Client: The target is a bacterial fatty acid metabolism regulator protein: MENGIIFSVTKAITRAERKKAELRREIIDASFECFAQRGYHATGIADIATTLGIGHGTFYRYFENKRDIIDHVIDDLIAKIIDALATDNAPDAANTLDEYRAQVARIADVLPRIFFDDPRIPRVLLFETTGVDADLTGRMLDLLDQAAALTAGYLSHGVECGYLRADLDIANTAQAVNGMMLASGIQGLRAESSVDCTALNQAITRMMFDGIRAENT

My starting design is a 64-residue minibinder: MSFLELLENLLDSYFAFQQARANASSPESRERLIRAFENFMDSFKALFDYLEDNDDFGDFFRRR

Backbone model:
Amino acid sequence: MENGIIFSVTKAITRAERKKAELRREIIDASFECFAQRGYHATGIADIATTLGIGHGTFYRYFENKRDIIDHVIDDLIAKIIDALATDNAPDAANTLDEYRAQVARIADVLPRIFFDDPRIPRVLLFETTGVDADLTGRMLDLLDQAAALTAGYLSHGVECGYLRADLDIANTAQAVNGMMLASGIQGLRAESSVDCTALNQAITRMMFDGIRAENT
Amino acid sequence: MSFLELLENLLDSYFAFQQARANASSPESRERLIRAFENFMDSFKALFDYLEDNDDFGDFFRRR
């Protein structure tokens, strides 16, 4: 008897919280679309509100201004990238050099696909954020540092397991690995047919791993 | 601009950015870092726009 009353009250609160979260999600998604299509500076609150069929007052219950929204759009895009990489790509998932090679190959395949399958993602995340203000530029620099820290986590794990050299300069090697992965991704973007991109990527990968692997030939 | 010129600009700006990041220890060097990062993003955008305009994204990944 008492459980029925408590259940009814809990249900009503949960339903109201779900509806609020859904509209908040819709505002973030509509903002992403507007920023991707028109650019950050050309998008007004009115454009976003009109897209959703809501009033300005309703909008301001969730976000203070356009600058507030783009921080949450960026958070959402980063979470999407992390989710796409999460399965089988945890820093401690590889326990042998061959498993680590496979892990790197999967990440090198997935990351470019996220950006090039949905061009709106790099347009908003990288290109529309530049020149907004110094705080946002600082946040983008911090994201690059976080990517290097993630790579450092993979390297540290490999040293712990013994398949990577114990004398690695983890921080500087992480930067070099990220640079090689960028170069490999760029080489893979060639539209013209004069270079075997698979063989080139394998050569780059071999040079990288021969430099970091533990001595046991 | 050609694909090769865009790629060269991207790589040059990337290395300039990394050099600026390694040397950022003062307000003046941080200002240079911010400019180098902005130049890198501009070069990246130029290459990205070239690939998008030529519809290379979808065809490229299908060929891989």

What is the site like?

Consultant: It is mostly helical. Hydrophobic target residues such as F116, L126, F127, L141, L144, I186 and L189 lie among charged ones, including R123 and R190. Every structure and binding outcome here is computed, not measured. Each design is compared with the reference, the best so far, initially your starting sequence.

Client: Does the binder bind better with M41→L and F48→R?

Consultant: No, it is predicted to bind worse. Binder M41 rests against target L126, and F48 against F116, P119, P122 and F127. The variant has no reliable placement. A charge in that hydrophobic patch may be costly, but neither substitution is isolated.

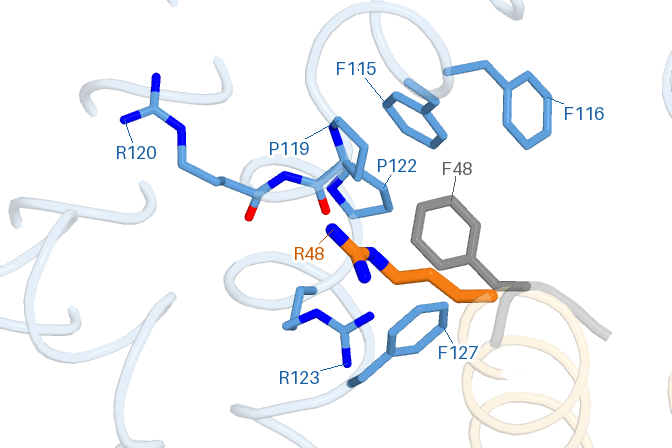
F48→R overlaid on the earlier pose near target F116, P119 and F127, with the old side chain gray, the new orange and target residues blue. The close-ups each come from a single predicted structure, whose polar contacts are dashed; only those that persist from model to model count as bonds in the text.

Client: Would F60→Y hurt how it sticks?

Consultant: No, likely no real effect, so the reference stays. The tyrosine gives up F60's contacts with target G188 and L189, while binder F57 reaches L189, perhaps compensating.

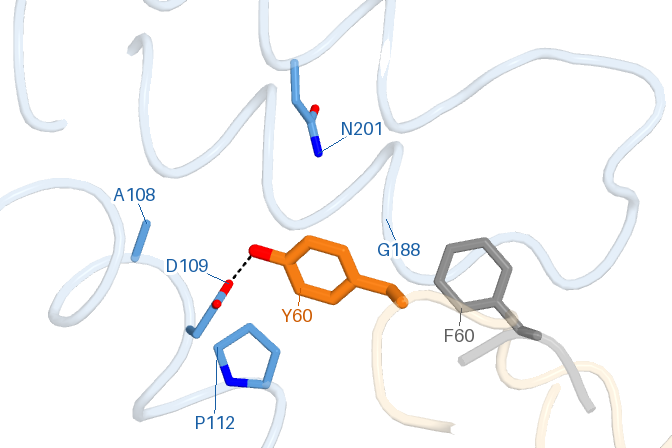
F60→Y near target P112 and G188, with the old binder overlaid on the new pose.

Client: What's the verdict on F40→L, F48→L, E52→R and F61→D?

Consultant: Unfavorable: weaker predicted binding. No dependable pose emerges. Three binder rings that reach hydrophobic target residues disappear, and E52's salt bridge partner, target R123, would face another arginine. Any of these could matter.

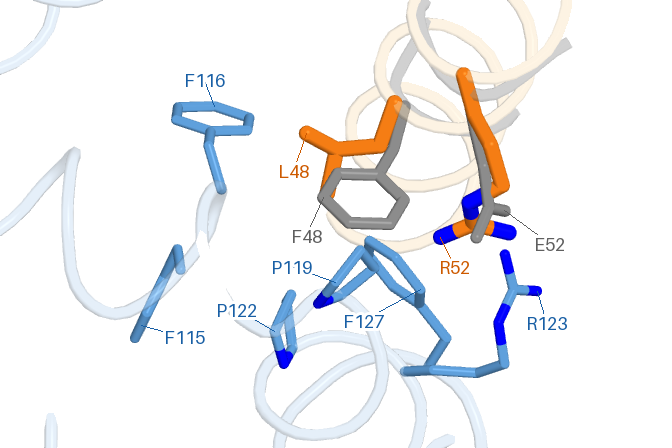
F48→L and E52→R overlaid on the earlier pose near target F116, R123 and F127.

Client: Can you tell me whether L11→Q, F37→L, F44→M and E52→H damage the interface?

Consultant: Yes, binding likely suffers. In the reference, binder F37 covers target T137, M140, L141 and L144, and F44 meets L126 and F127. The variant's placement is uncertain; losing those rings and E52's charge may contribute.

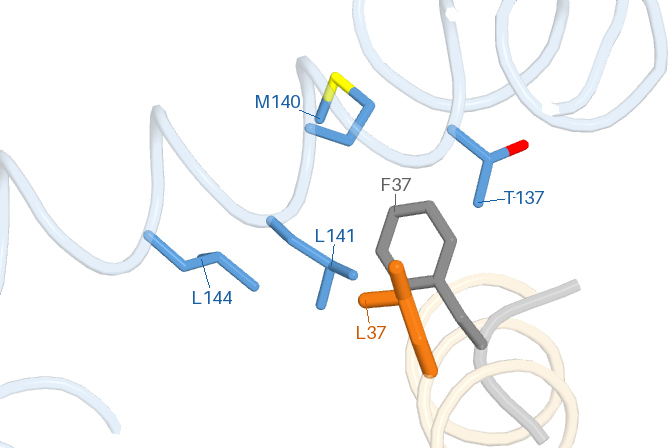
F37→L beside target T137, M140, L141 and L144.

Client: Will K45→E let the binder engage more strongly?

Consultant: No, about as strongly in the prediction, so K45 stays. Glutamate turns repulsion from target R123 into a salt bridge and still touches F127. However, the pose shifts and it sits near target E128, possibly trading one repulsion for another.

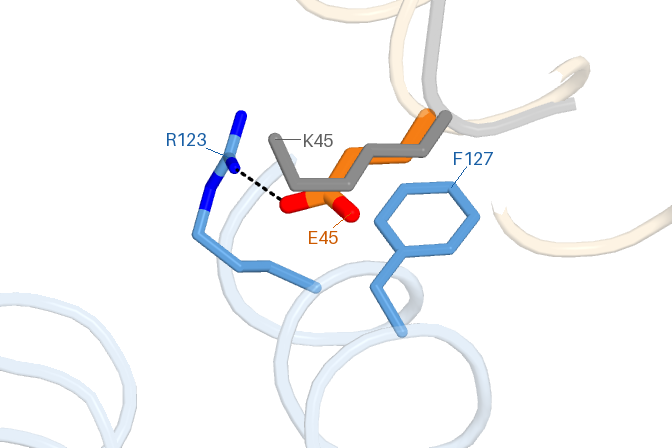
K45→E beside target R123 and F127.

Client: Do F17→Y and K45→F hurt binding?

Consultant: Yes, they are predicted to hurt. Binder F17 lies against target L141 and L144, and K45 against F127. The variant cannot be placed reliably, so contacts don't reveal which substitution is responsible.

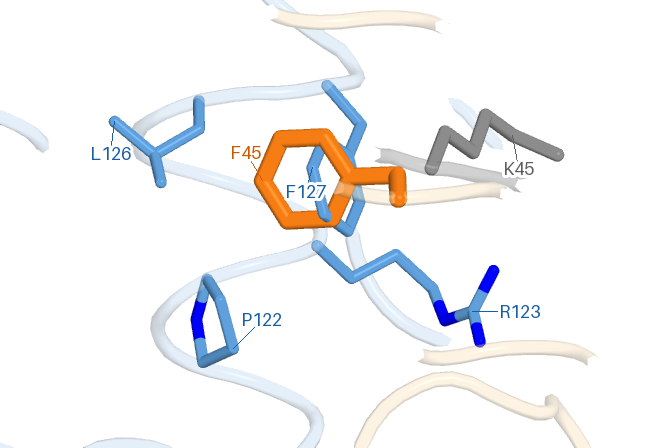
K45→F overlaid on the earlier pose near target R123 and F127.

Client: Is binding better with Y14→Q, R21→T, E52→A and R64→T?

Consultant: No, it is computed to be worse, with no trustworthy pose. The design removes binder Y14's ring from target G179 and L182, and E52's charge from R123. Those seem likelier causes than R21, which only grazes the target, or R64, which has no lasting contact.

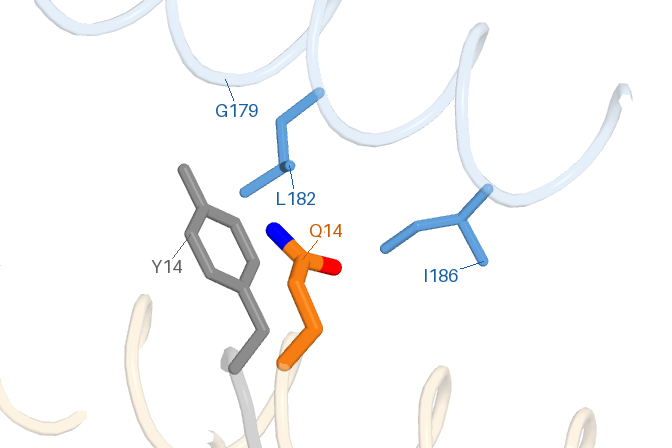
Y14→Q beside target G179, L182 and I186.

Client: Would D56→F hurt?

Consultant: No, likely no real effect, and it isn't kept. The aspartate has no consistent partner and the phenylalanine merely brushes target E192, apparently burying little.

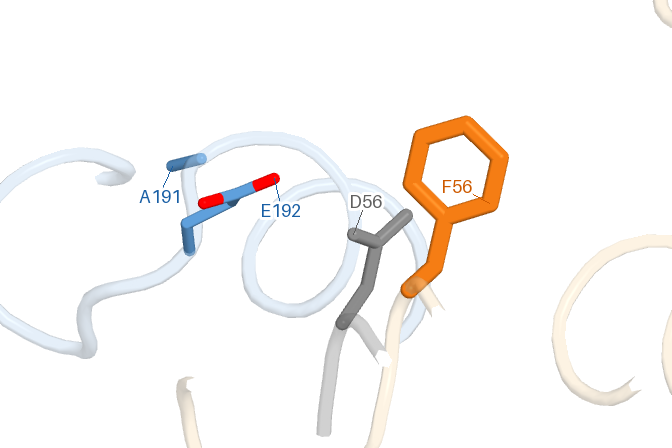
D56→F near target A191 and E192.

Client: What's the verdict on Q18→L, K45→R, F48→M and D55→G?

Consultant: Unfavorable: weaker modelled binding. The pose becomes uncertain. Binder position 45 stays positive beside target R123, and methionine may fill F48's hydrophobic patch less well, though the blame can't be divided.

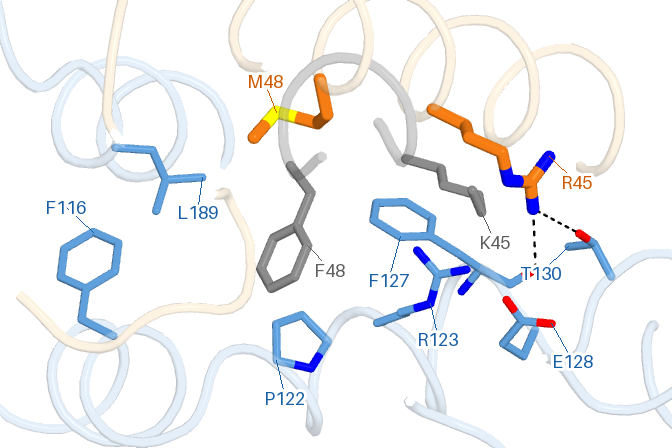
F48→M and K45→R near target F116, R123 and F127.

Client: Can you tell me whether F17→Y alone damages the interface?

Consultant: No, it likely benefits binding, and this becomes the reference. The ring keeps target L141 and L144. Along the same helix, binder F3 gains I186, L11 gains A183, and Y14 hydrogen-bonds to Q175's backbone. The new hydroxyl has no evident partner, so the helix may simply seat better. This also implicates K45→F in the earlier pair.

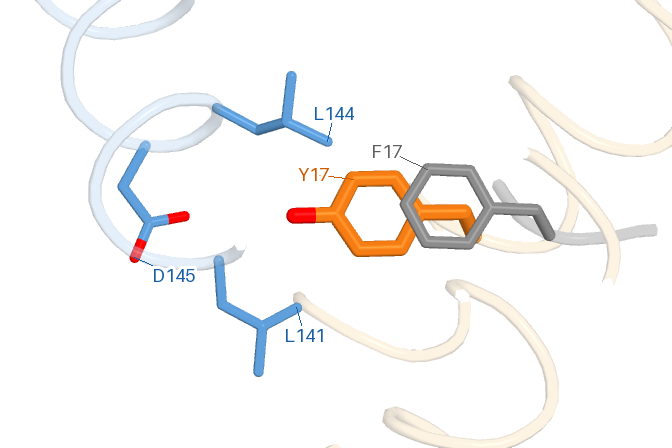
F17→Y beside target L141, L144 and D145.

Client: Will F48→L alone strengthen engagement?

Consultant: No, predicted binding is far weaker, and no credible pose remains. Leucine is hydrophobic too, so the patch around target F116, P119, P122 and F127 probably needs phenylalanine's broad, flat ring. That fits the setbacks in designs with arginine or methionine here.

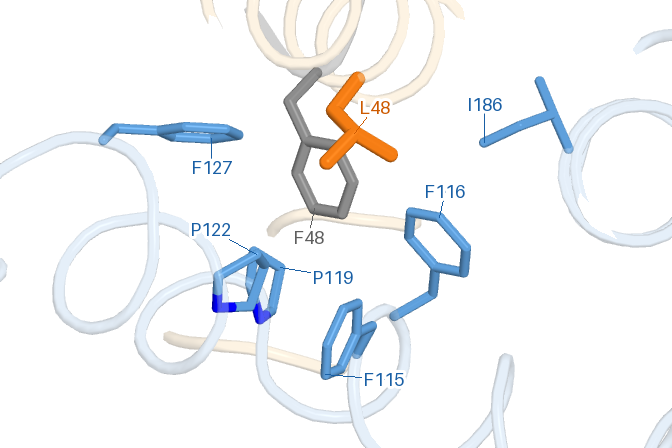
F48→L overlaid on the earlier pose near target F116, P119, P122 and F127.

Client: Do I34→V and F60→W hurt binding?

Consultant: No, they are predicted to help, and both enter the reference. Valine keeps target T137. Where F60 now only skims D117, the larger tryptophan reaches P112, R113 and L189. Binder D56 also gains a salt bridge with R190 and hydrogen bonds to the A191 and E192 backbone. Tryptophan is the plausible driver, but isn't tested alone.

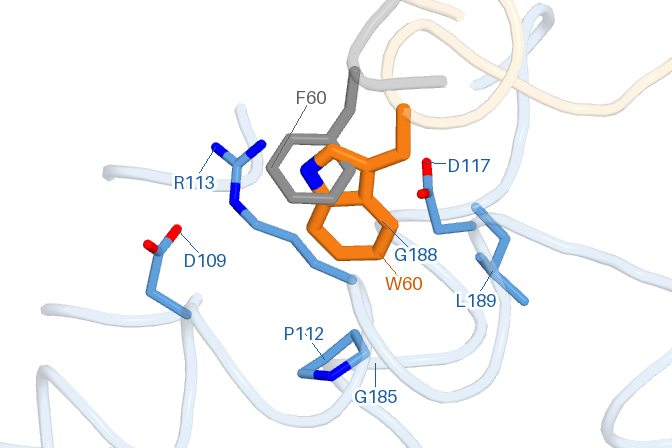
F60→W beside target P112, R113 and L189.

Client: Does it bind better with Y14→H, V34→N, F61→K and R64→K?

Consultant: No, the prediction is far worse. Histidine loses Y14's hydrogen bond to target Q175 and its packing against N178, G179 and L182. Asparagine hardly reaches T137, and the lysines drop the old contacts around F116, D117 and P119. The losses span all three binder helices and may add up.

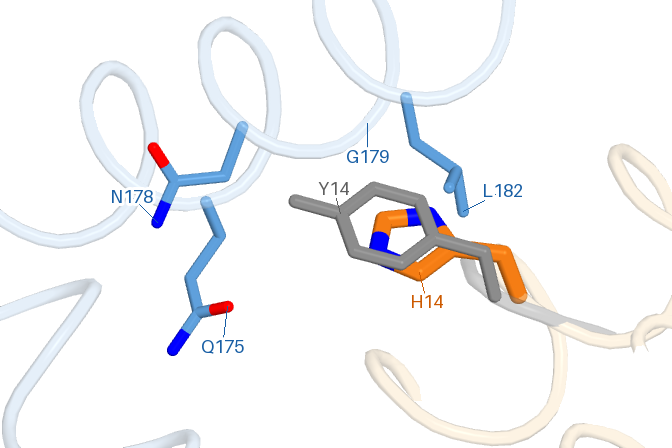
Y14→H beside target Q175, N178, G179 and L182.

Client: Would L7→F, F37→Y and D59→R hurt?

Consultant: No, they should help, actually, and all are carried forward. Binder F7 adds target A183 to leucine's I186 and Q187. Y37 keeps the same neighbors as F37, and position 59 stays off the target. Broader packing at position 7 may contribute, though no substitution is isolated.

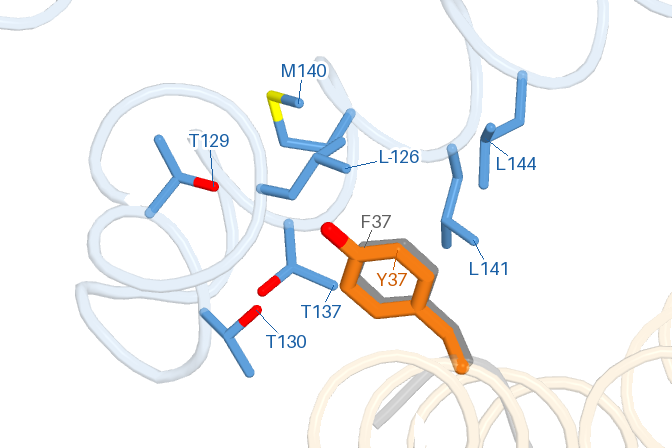
F37→Y beside target T137, M140, L141 and L144.

Client: What's the verdict on V34→I, K45→M, L51→M and R63→Y?

Consultant: Unfavorable: much weaker predicted binding. Locally, little looks amiss: I34 keeps target T137, M45 keeps F127 without repelling R123, M51 gains L189, and Y63 loses only a marginal contact. But binder F44 and F48 both lose target F116, and F48 loses P119, which may explain the drop.

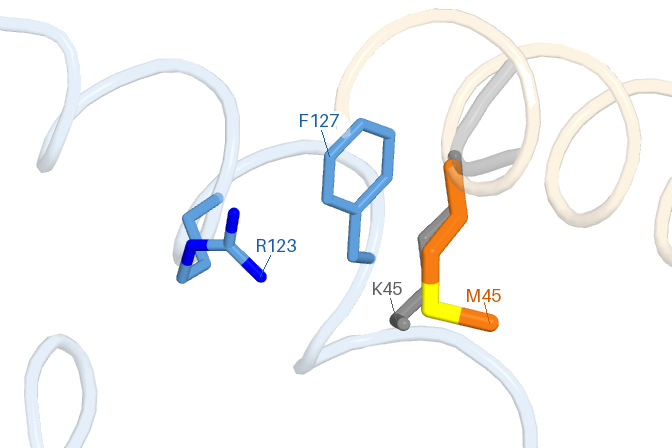
K45→M beside target R123 and F127.

Client: Can you tell me whether L47→I and R59→K damage the interface?

Consultant: No, binding likely holds, and the reference is unchanged. Both are conservative: isoleucine still meets target I186, and lysine, like arginine, finds no stable partner.

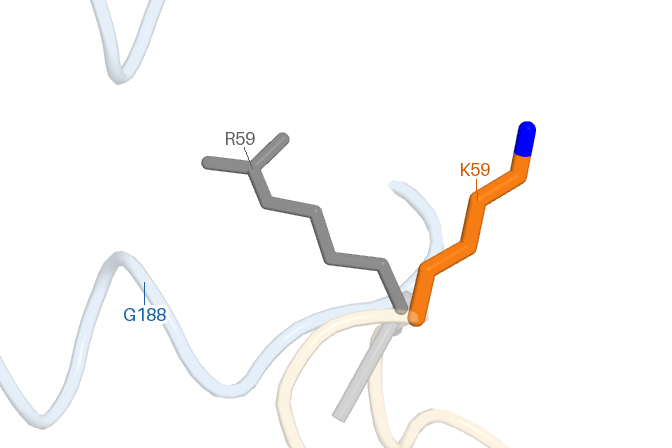
R59→K near target G188.

Client: Will F3→K, F15→L and K45→H make it engage more strongly?

Consultant: No, far less strongly in the prediction. Binder F3 lies against target I186, Q187 and R190, F15 against Q175, and K45 against F127. The variant has no convincing pose. Swapping a ring for a positive charge beside R190 is one possible cause.

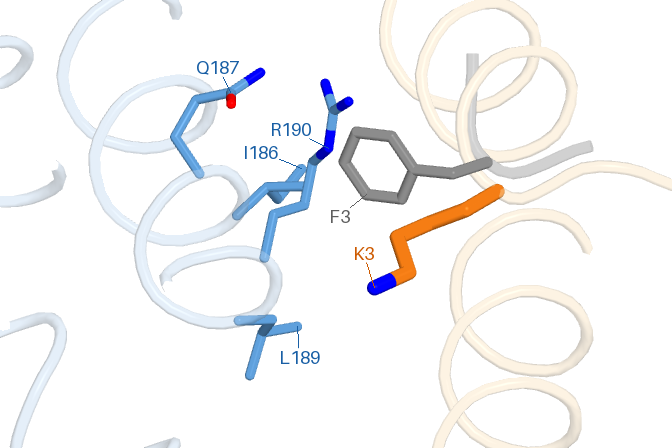
F3→K near target I186, Q187 and R190.

Client: Do L10→Y, L11→E, D56→H and F61→A hurt binding?

Consultant: No, they are predicted to help, giving a new reference. Y10 keeps target L182 and I186, while E11 and A61 lose their predecessors' contacts. H56 trades the R190 salt bridge and nearby hydrogen bonds for packing against L189 and R190 and a hydrogen bond to L189's backbone. Binder F57 gains P119 and L189, perhaps covering for F61. The contacts don't single out a cause.

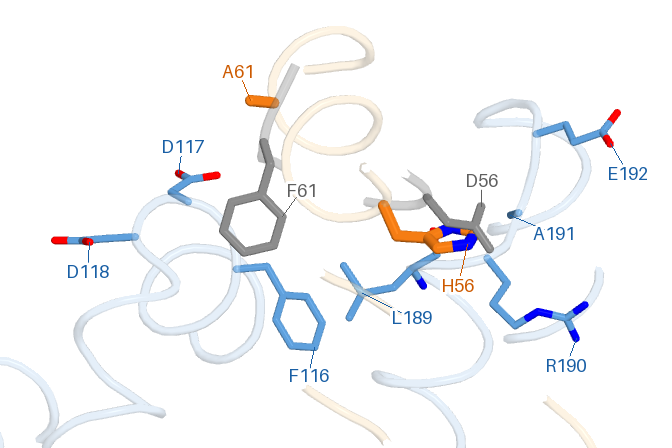
D56→H and F61→A near target F116, D117, L189 and R190.

Client: Which design is best overall?

Consultant: That last one, predicted to bind far better than the start, with a confidently modelled interface: MSFLELFENYEDSYFAYQQARANASSPESRERLVRAYENFMDSFKALFDYLEDNDHFGRWARRR

It carries L7→F, L10→Y, L11→E, F17→Y, I34→V, F37→Y, D56→H, D59→R, F60→W and F61→A.

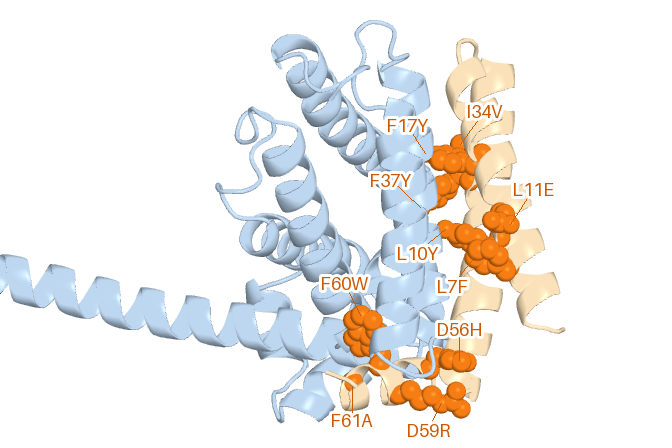
The final complex, with the target pale blue, the binder pale orange and substituted side chains as orange spheres.

Client: So what does this target want?

Consultant: The predictions favor broad aromatic coverage of its hydrophobic surfaces. The clearest cases are binder F48, against target P119, P122 and F127, and Y17, against L141 and L144. Evidence for other rings is less direct: F3, F7 and Y10 around target I186, Y14 over G179, Y37 by L141, F44 by L126, and F57 and W60 around F116 and L189.

Polar partners complete the modelled interface: binder D49 and E52 pair with target R123, R21 with D145, and R64 with D117. Position 45 tolerates lysine or glutamate, and position 61 can be small when its neighbors cover the surface.

The predictions argue against shrinking F48 and, less directly, against phenylalanine at 45 or replacing F3, Y14 or E52. Nor do they reward every new salt bridge, so judge a substitution by what happens across the whole interface.